# Designing an antibody against an Spx/MgsR family regulator

The target is an Spx/MgsR family transcriptional regulator, or possibly one domain of it. The binder is an antibody Fv, with its VH and VL chains each numbered sequentially.

Target sequence: MLKVYGIKNCNSMKKAFDLLNELGLQYEFHDYKKQGIDAESVKKWLDEKGADLILNKKGTTWKKLSEQEQQHALASEENLIETLVNHTSMIKRPVITDGTVKVVGFDEAQIRALK

Starting binder: VH: EVQLLESGGRLVQPGGSLTLSCAASGFFISLTNMSWLRQAPGKGLEWVSGIIKEEPNIYYAASVKGRFTISRDNSKNTLYLQMNSLTADDTAVYYCAKHRYEGLRVIGFPYWGQGTLVTVSS VL: DIQMTQSPSTLSASVGDRVNITCRASQSVDDYLAWYQQKPGKAPKFLMYKASILKTGVPSRFSGSGSGTEFTLTISSLQPDDFATYYCQHSENPLVTFGQGTKVEIK

A model of the two together, with the target as the first chain:
Amino acid sequence: MLKVYGIKNCNSMKKAFDLLNELGLQYEFHDYKKQGIDAESVKKWLDEKGADLILNKKGTTWKKLSEQEQQHALASEENLIETLVNHTSMIKRPVITDGTVKVVGFDEAQIRALK
Amino acid sequence: EVQLLESGGRLVQPGGSLTLSCAASGFFISLTNMSWLRQAPGKGLEWVSGIIKEEPNIYYAASVKGRFTISRDNSKNTLYLQMNSLTADDTAVYYCAKHRYEGLRVIGFPYWGQGTLVTVSS
Amino acid sequence: DIQMTQSPSTLSASVGDRVNITCRASQSVDDYLAWYQQKPGKAPKFLMYKASILKTGVPSRFSGSGSGTEFTLTISSLQPDDFATYYCQHSENPLVTFGQGTKVEIK
């Protein structure tokens, strides 16, 4: 079963939903605004894909952190997990899983490859 | 290395106001969720207020809502509790605490300060 | 609101005894329950979360069990350092609720 993590009011998410529906793929949506995210899931995503792929450094939430705050968040996996659980906007959207992480961020080719 | 240090507790008359401070070190308050808790003399623990999630979701126990205001200053790494309209029922040791968090749930408070005593008495 | 009720309120025990403390929720909380130890004049000490997961550094004589509405904290062989008041805690976003406490006293 595909799981799609993100929020509803986001262009990347709309494009992902539209494409998944076009492909006829079944999925369960996990809405950060309603459900948050647990540390176990974030740890698994980081272990599988690494911080460079999972962390959204281009968003305003990350950019408004001081250099010291950013360094602290990156200093250990434990610190990064805590940061992402508390600030889900710092996670690239969507994250699409099927047992393991398949797609991070909107990528039409990677989503089409799910079929 | 996580340390929390409360200050500002003192004797206050009923109807008075007081601001508590909690200085954090070993982590950045901007990157985590924080709460105030209290314990009246000889009584159990009571959650008072919390700042939860990235965009401030600020929550209060019913007993303090409208009278207390939680806030933080990220540049000073300090959490505050502004307490107004104090009554004898507000007499307690006040603690600040760092959350352990999973999903939208506070699953525990692994780090506490030493507490600061607020006494509300004529 | 979920009410957390602990029993007993006070427990007298000797060093070496097996001690059980019960926490009951007024409705199911799954396994989202934490336990704390508190000694007079000190802040609470976080013992475990999710009913049974010990915080690093907590002695293995402490264990937790249960799910849903009934939970138990067990001390398999009580030590002198274990005479204290114990609290259970649940959070149902954003509400945080503690049990009223169980005082473990020397017999």
């Amino acid at each position: 079963m595909l799981k799609v993590y993100g929020i509803k009011n986001c262009n990347s998410m709309k494009k992902a939903f539209d494409l998944l529906n076009e492909l006829g793929l079944q999925y369960e949506f996990h809405d950060y605004k309603k459900q948050g995210i647990d540390a176990e899931s974030v740890k698994k995503w980081l272990d599988e894909k690494g911080a460079d792929l999972i962390l959204n450094k281009k968003g305003t939430t990350w950019k408004k952190l001081s250099e010291q705050e950013q360094q602290h968040a990156l200093a250990s996996e434990e610190n990064l997990i805590e940061t992402l659980v508390n600030h889900t906007s710092m996670i690239k959207r969507p994250v699409i899983t099927d047992g393991t992480v398949k797609v991070v961020g909107f990528d039409e080719a990677q989503i089409r490859a799910l079929k | 290395e996580v340390q929390l240090l409360e200050s500002g507790g003192r004797l206050v008359q009923p109807g008075g106001s007081l601001t508590l401070s909690c200085a954090a070190s070993g982590f950045f308050i901007s990157l985590t969720n924080m709460s105030w808790l209290r314990q009246a003399p000889g009584k159990g623990l009571e959650w008072v207020s919390g700042i939860i999630k990235e965009e401030p979701n600020i929550y209060y126990a019913a007993s303090v809502k409208g009278r207390f205001t939680i806030s933080r200053d990220n540049s000073k790494n300090t959490l505050y509790l502004q307490m107004n309209s104090l009554t004898a029922d507000d007499t307690a040791v006040y603690y600040c605490a760092k959350h352990r968090y999973e999903g939208l749930r506070v699953i525990g408070f692994p780090y506490w300060g030493q507490g600061t005593l607020v006494t509300v008495s004529s | 609101d979920i009410q957390m009720t602990q029993s007993p309120s006070t427990l007298s025990a000797s060093v070496g005894d097996r001690v059980n403390i019960t926490c009951r929720a007024s409705q199911s909380v799954d396994d989202y329950l934490a336990w704390y130890q508190q000694k007079p004049g000190k802040a609470p000490k976080f013992l475990m979360y999710k009913a049974s997961i010990l915080k690093t550094g907590v002695p293995s004589r402490f264990s937790g069990s249960g799910s849903g509405t009934e939970f138990t904290l067990t001390i398999s062989s009580l030590q002198p350092d274990d005479f204290a008041t114990y609290y259970c805690q649940h959070s149902e976003n954003p509400l945080v609720t503690f049990g009223q406490g169980t005082k473990v006293e020397i017999k």

The site is mostly helical and spans target residues 32–39, 65–73 and 82–89. Every structure and binding outcome here is computed, with nothing measured. Each round mutates the parent sequence, meaning the best design so far.

## Round 1

Q: VH L104, in CDR-H3, packs against target K34, Q35 and G36. Would L104T help or hurt the interaction?

A: Neither, really, by prediction, so the parent sequence stays. Threonine keeps only the Q35 contact, while VH T32 gains packing on target E82. A smaller branched side chain seems adequate here.

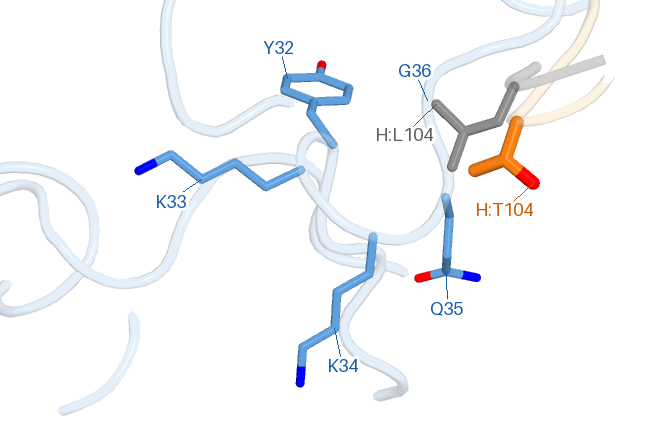
VH L104T beside target residues 32–36, with the old side chain gray, the new one orange and the target's residues blue. Here and below, any dashes link polar atoms that lie close in one sampled model; a bond that most other predictions lack is treated as absent in the text.

## Round 2

Q: VH K53, in CDR-H2, only grazes target K33 and N86. Would K53P make the binder better?

A: Probably, yes, and the mutation is carried forward. Proline rests against target N86 and H87. VH E102 now packs on target A39 and loses its like-charge encounter with D38. Removing a positive charge near target K33 may also help.

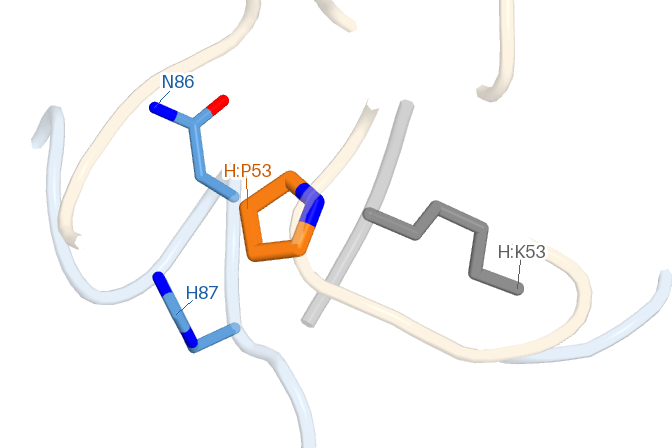
VH K53P near target N86 and H87, with the old binder overlaid on the new pose.

## Round 3

Q: In CDR-H1, VH F27 brushes target H72, while VH L31 packs on target L65 and E69 and hydrogen-bonds to N86 through its backbone. Are F27H and L31V likely to make the binder stickier?

A: No, likely far less sticky, and both are discarded. The model cannot place this binder reliably, so no contacts explain the loss. Valine may be too short to reach target L65, but either mutation could be responsible.

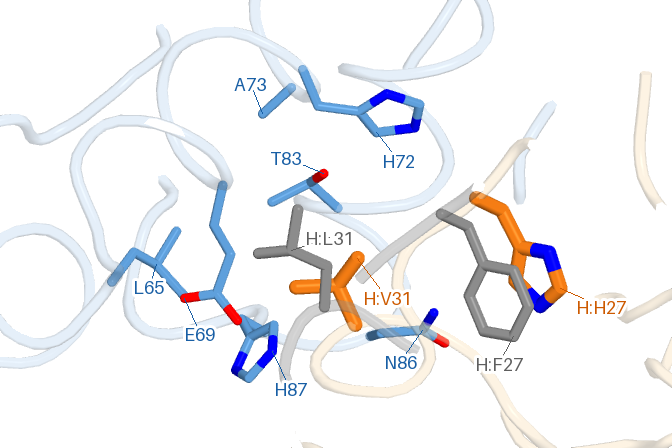
VH L31V and F27H with nearby target residues, including L65, H72 and N86.

## Round 4

Q: Imagine a binder that differs from the parent sequence only by VH L104N, replacing the leucine that lies along target K34, Q35 and G36. How would its affinity compare?

A: Predicted affinity is lower, so leucine stays. Asparagine hydrogen-bonds to the target K34 backbone and packs only on Q35. Since threonine was tolerated with similarly reduced packing, the cost may lie in stripping water from the more polar amide.

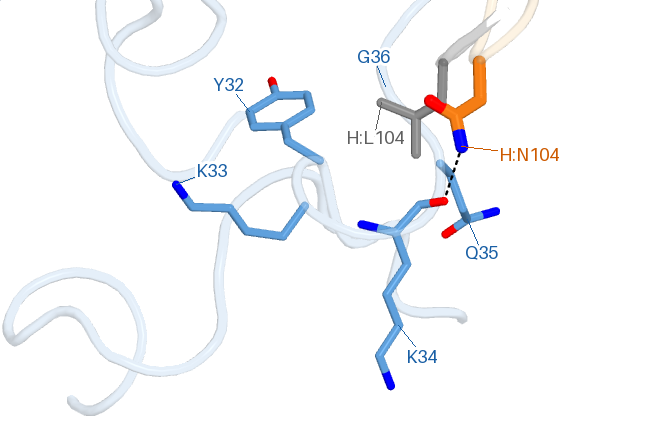
VH L104N beside target residues 32–36.

## Round 5

Q: VH F28 packs on target Q68, E69 and H72, and VH Y101 lightly touches target V85 and N86. Would dropping the pair F28H and Y101H mean missing a better binder?

A: No, drop it; predicted binding declines sharply. No dependable pose emerges, leaving the cause unclear. Histidine is smaller and more polar than either original ring, but the two effects cannot be separated.

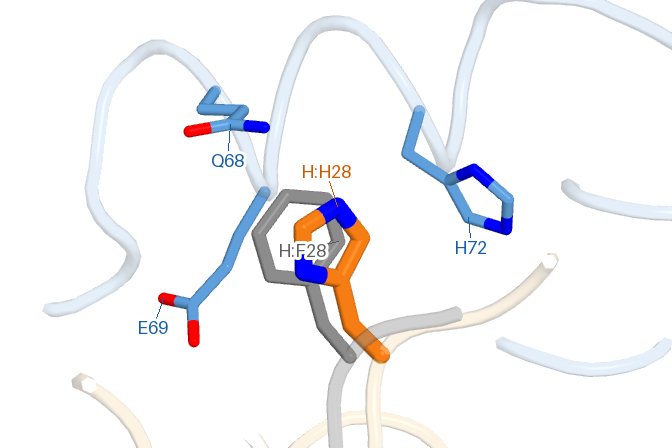
VH F28H with target Q68, E69 and H72.

## Round 6

Q: VH N57, in CDR-H2, has no lasting target contact, and VH G103 forms a backbone-to-backbone hydrogen bond with target I37. Do N57K and G103N weaken the interaction?

A: No, the predicted interaction tightens greatly, and both join the parent sequence. VH N103 keeps the I37 bond, packs on target D38 and hydrogen-bonds to its backbone. VH K57 remains out of contact, while VH N33 and P53 lose contacts with target N86. The added grip on D38 is a plausible cause, though neither mutation is tested alone.

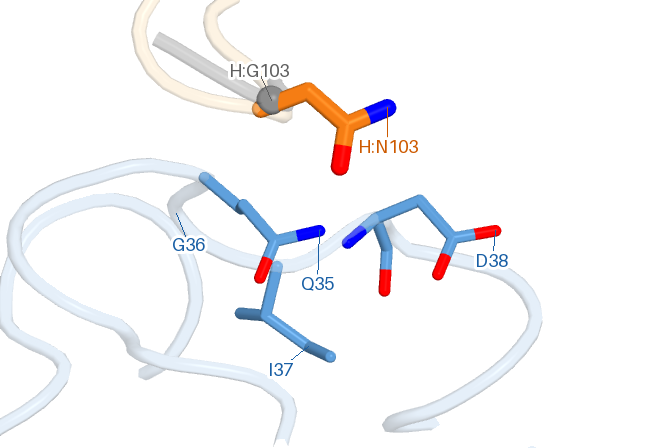
VH G103N beside target Q35, G36, I37 and D38.

## Round 7

Q: VH F27 skims target H72, and VH P53 packs on target H87. Would F27Y and P53S help or hurt?

A: They are predicted to help, and both are kept. Tyrosine still just skims H72, and serine hardly meets H87. However, VH N33 regains its hydrogen bond to target N86, and VH E54 trades a bond to target S89 for one to T88. Serine may let CDR-H2 settle differently, but the credit belongs to the pair.

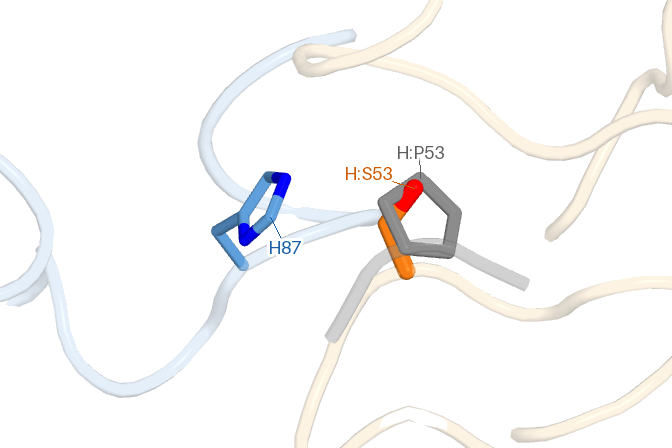
VH P53S next to target H87.

## Round 8

Q: VH L31 now packs on target L65 and A73, with a backbone bond to N86, while VH Y101 grazes target V85 and N86. Would L31K and Y101S make the binder better?

A: Probably not; it looks much worse and is set aside. Lysine packs on target L65 and H87, and its backbone bond moves to H87. Serine's contacts remain faint. VH S30, T32 and N33 lose contacts with target H87, E82 and N86, respectively. A charge in this nonpolar spot may unsettle CDR-H1, though losing the tyrosine could also matter.

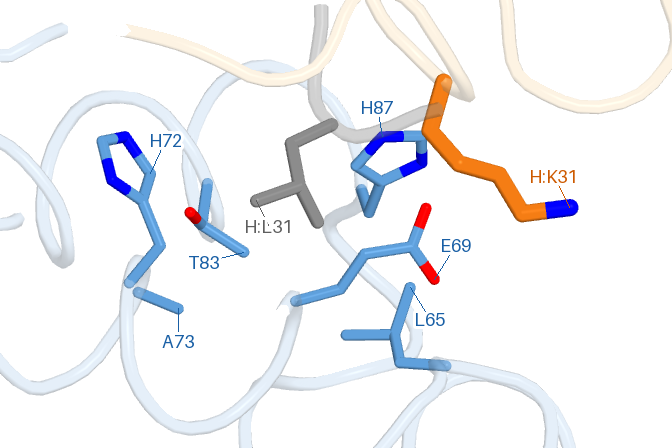
VH L31K among target residues including L65, A73 and H87.

## Round 9

Q: VH S30 hydrogen-bonds to target E69 and, through its backbone, H87. VH E102 packs on target A39 and bonds to its backbone. Are S30H and E102I likely to make the binder stickier?

A: No, likely much less sticky, so neither is kept. Histidine preserves both bonds, and VH S53 gains one to target H87. Isoleucine loses A39 and only brushes target D38, while VH N103 loses its bonds to target I37 and D38. This suggests, without isolating it, that the glutamate holds CDR-H3 in place.

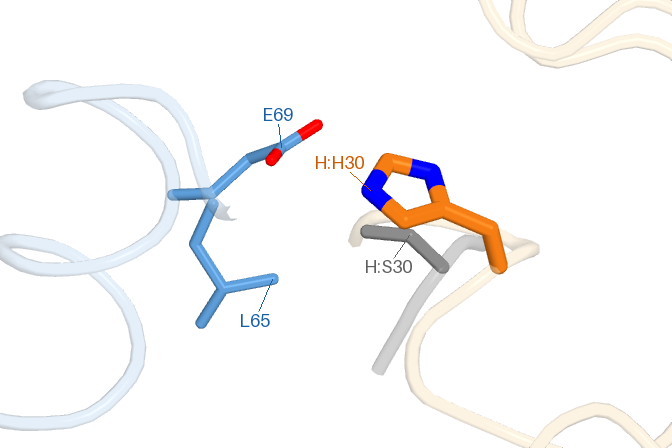
VH S30H with target L65 and E69.

## Round 10

Q: VH F28 covers target Q68, E69 and H72, and VH L104 covers target K34, Q35 and G36. How would affinity compare after F28I and L104G?

A: Predicted affinity is lower, and the parent sequence stands. Isoleucine keeps E69 and H72 but loses Q68, while glycine scarcely reaches Q35 and G36. Lost packing at either position, or a floppier CDR-H3, could explain the decline.

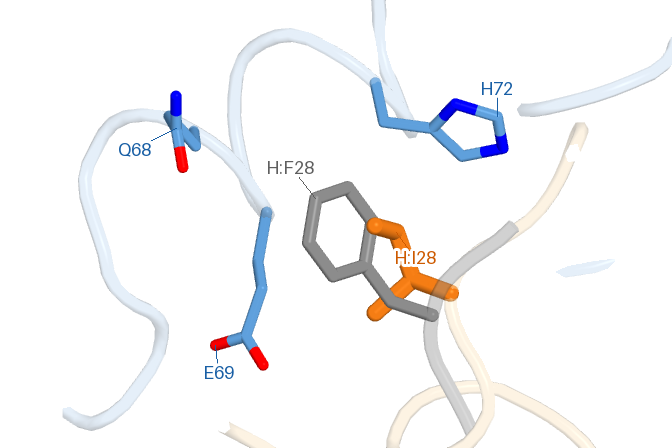
VH F28I against target Q68, E69 and H72.

## Round 11

Q: VH F28P on its own replaces the ring lying on target Q68, E69 and H72. Would skipping it mean missing a better binder?

A: No, it is predicted to bind about the same, so phenylalanine stays. Proline packs on E69 and H72, and VH L31 gains a backbone bond to target H87. The aromatic ring and the Q68 contact appear dispensable, which casts some suspicion on L104G in round 10.

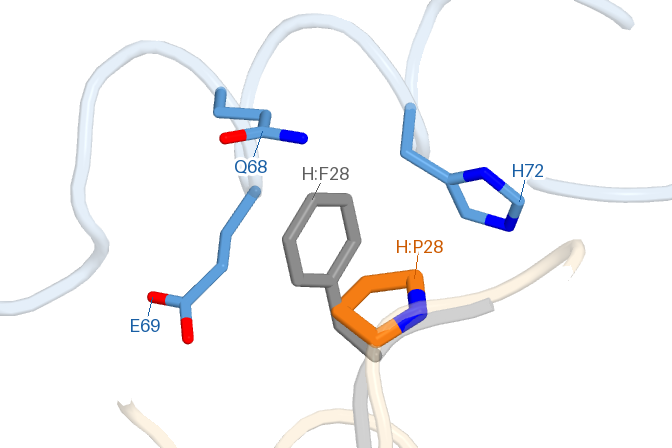
VH F28P against target Q68, E69 and H72.

## Round 12

Q: VH Y27 just reaches target H72, and VH I52, in CDR-H2, makes no consistent contact. Do Y27F and I52N weaken the interaction?

A: No, the modelled interaction is essentially unaffected, and neither is adopted. Both positions remain peripheral. VH L31 and S53 gain contacts with target H87, VH T32 and N33 lose theirs with target E82 and N86, and VH E54 switches a bond from target T88 back to S89. These exchanges may roughly cancel.

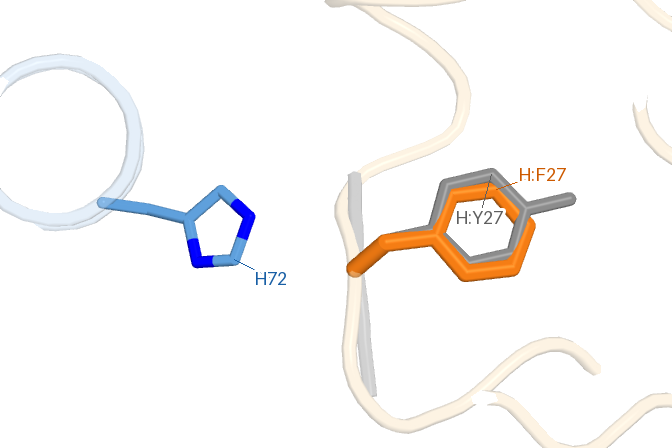
VH Y27F near target H72.

## Round 13

Q: VH Y27 and S53 make only glancing contact with target H72 and H87, respectively. Would Y27V and S53P help or hurt?

A: They are predicted to hurt, and both are rejected. Valine still grazes H72, and proline packs on H87. VH L31 gains packing on target E69, and VH T32 swaps packing on target E82 for a hydrogen bond. VH S30 and E54 lose bonds to target H87 and T88. Proline, although better than lysine, may constrain the loop more than serine does, or valine may support CDR-H1 poorly.

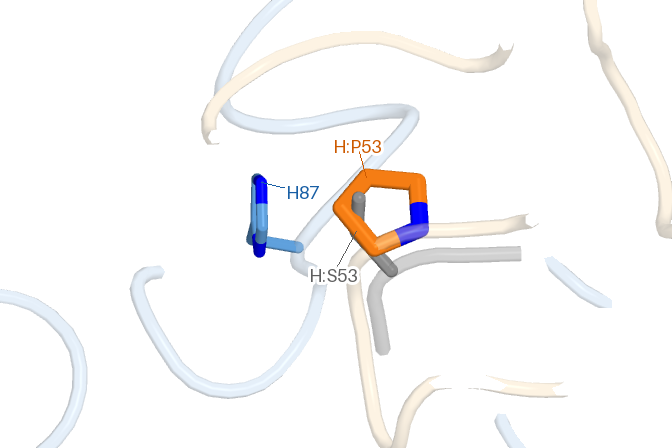
VH S53P next to target H87.

## Round 14

Q: VH F28 packs on target Q68, E69 and H72, and VH S30 hydrogen-bonds to target E69 and H87. Would F28T and S30P make the binder better?

A: Probably not; it looks far worse and is discarded. The pose shifts, threonine makes no stable contact, and proline merely packs on E69. VH Y101 gains packing on target N86, but VH L31 and T32 lose contacts with target L65, N86 and E82. Proline lacks both a hydroxyl and a backbone NH, which may help explain the disruption alongside the lost ring.

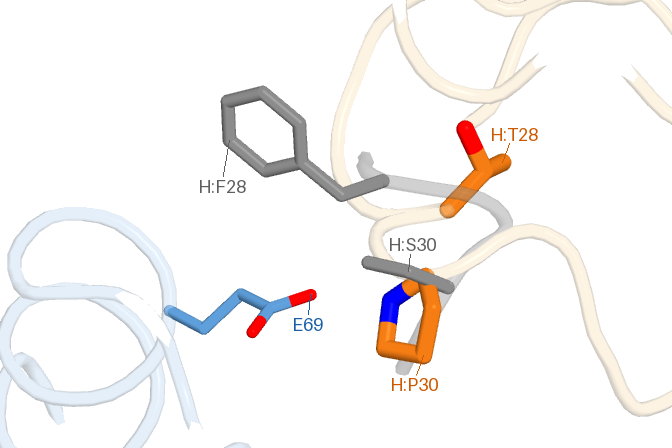
VH F28T and S30P near target E69, with the old binder overlaid on the new pose.

## The best design

The round 7 design is best overall, with a confidently modelled interface and far better predicted binding than the start. It carries VH F27Y, K53S, N57K and G103N.

Final binder: VH: EVQLLESGGRLVQPGGSLTLSCAASGYFISLTNMSWLRQAPGKGLEWVSGIISEEPKIYYAASVKGRFTISRDNSKNTLYLQMNSLTADDTAVYYCAKHRYENLRVIGFPYWGQGTLVTVSS VL: DIQMTQSPSTLSASVGDRVNITCRASQSVDDYLAWYQQKPGKAPKFLMYKASILKTGVPSRFSGSGSGTEFTLTISSLQPDDFATYYCQHSENPLVTFGQGTKVEIK

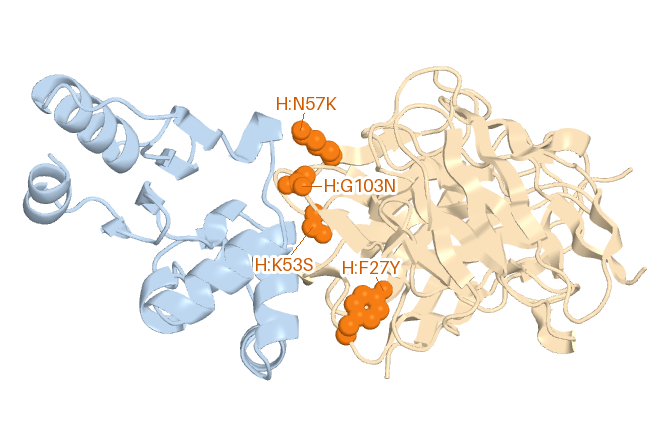
The final complex, with the target pale blue, the binder pale orange and side chains that differ from the start as orange spheres.

## What this target wants

The predictions favor an interface carried by the three VH loops. In CDR-H1, they favor a nonpolar residue at 28 (phenylalanine or proline) against target E69 and H72, a hydrogen-bonding residue at 30 for target E69, and leucine at 31 against target L65 and A73. VH T32 and N33 meet target E82 and N86.

In CDR-H2, the favored design has serine at 53, with VH E54 bonding to target T88 and S89. Salt bridges join VH E55 to target K33 and, in CDR-H3, VH K98 to target E82, though none of these three binder residues was varied. The predictions also favor VH E102 and N103 bonding to the target backbone from I37 to A39, followed by leucine or threonine at 104.

The clearest residues to avoid are lysine at VH 53 and asparagine at VH 104. Paired mutations also counsel caution about proline at VH 30, replacing VH L31, Y101 or E102, and glycine at VH 104. An extra hydrogen bond or packing contact does not by itself ensure better predicted binding, so check what the neighboring residues lose.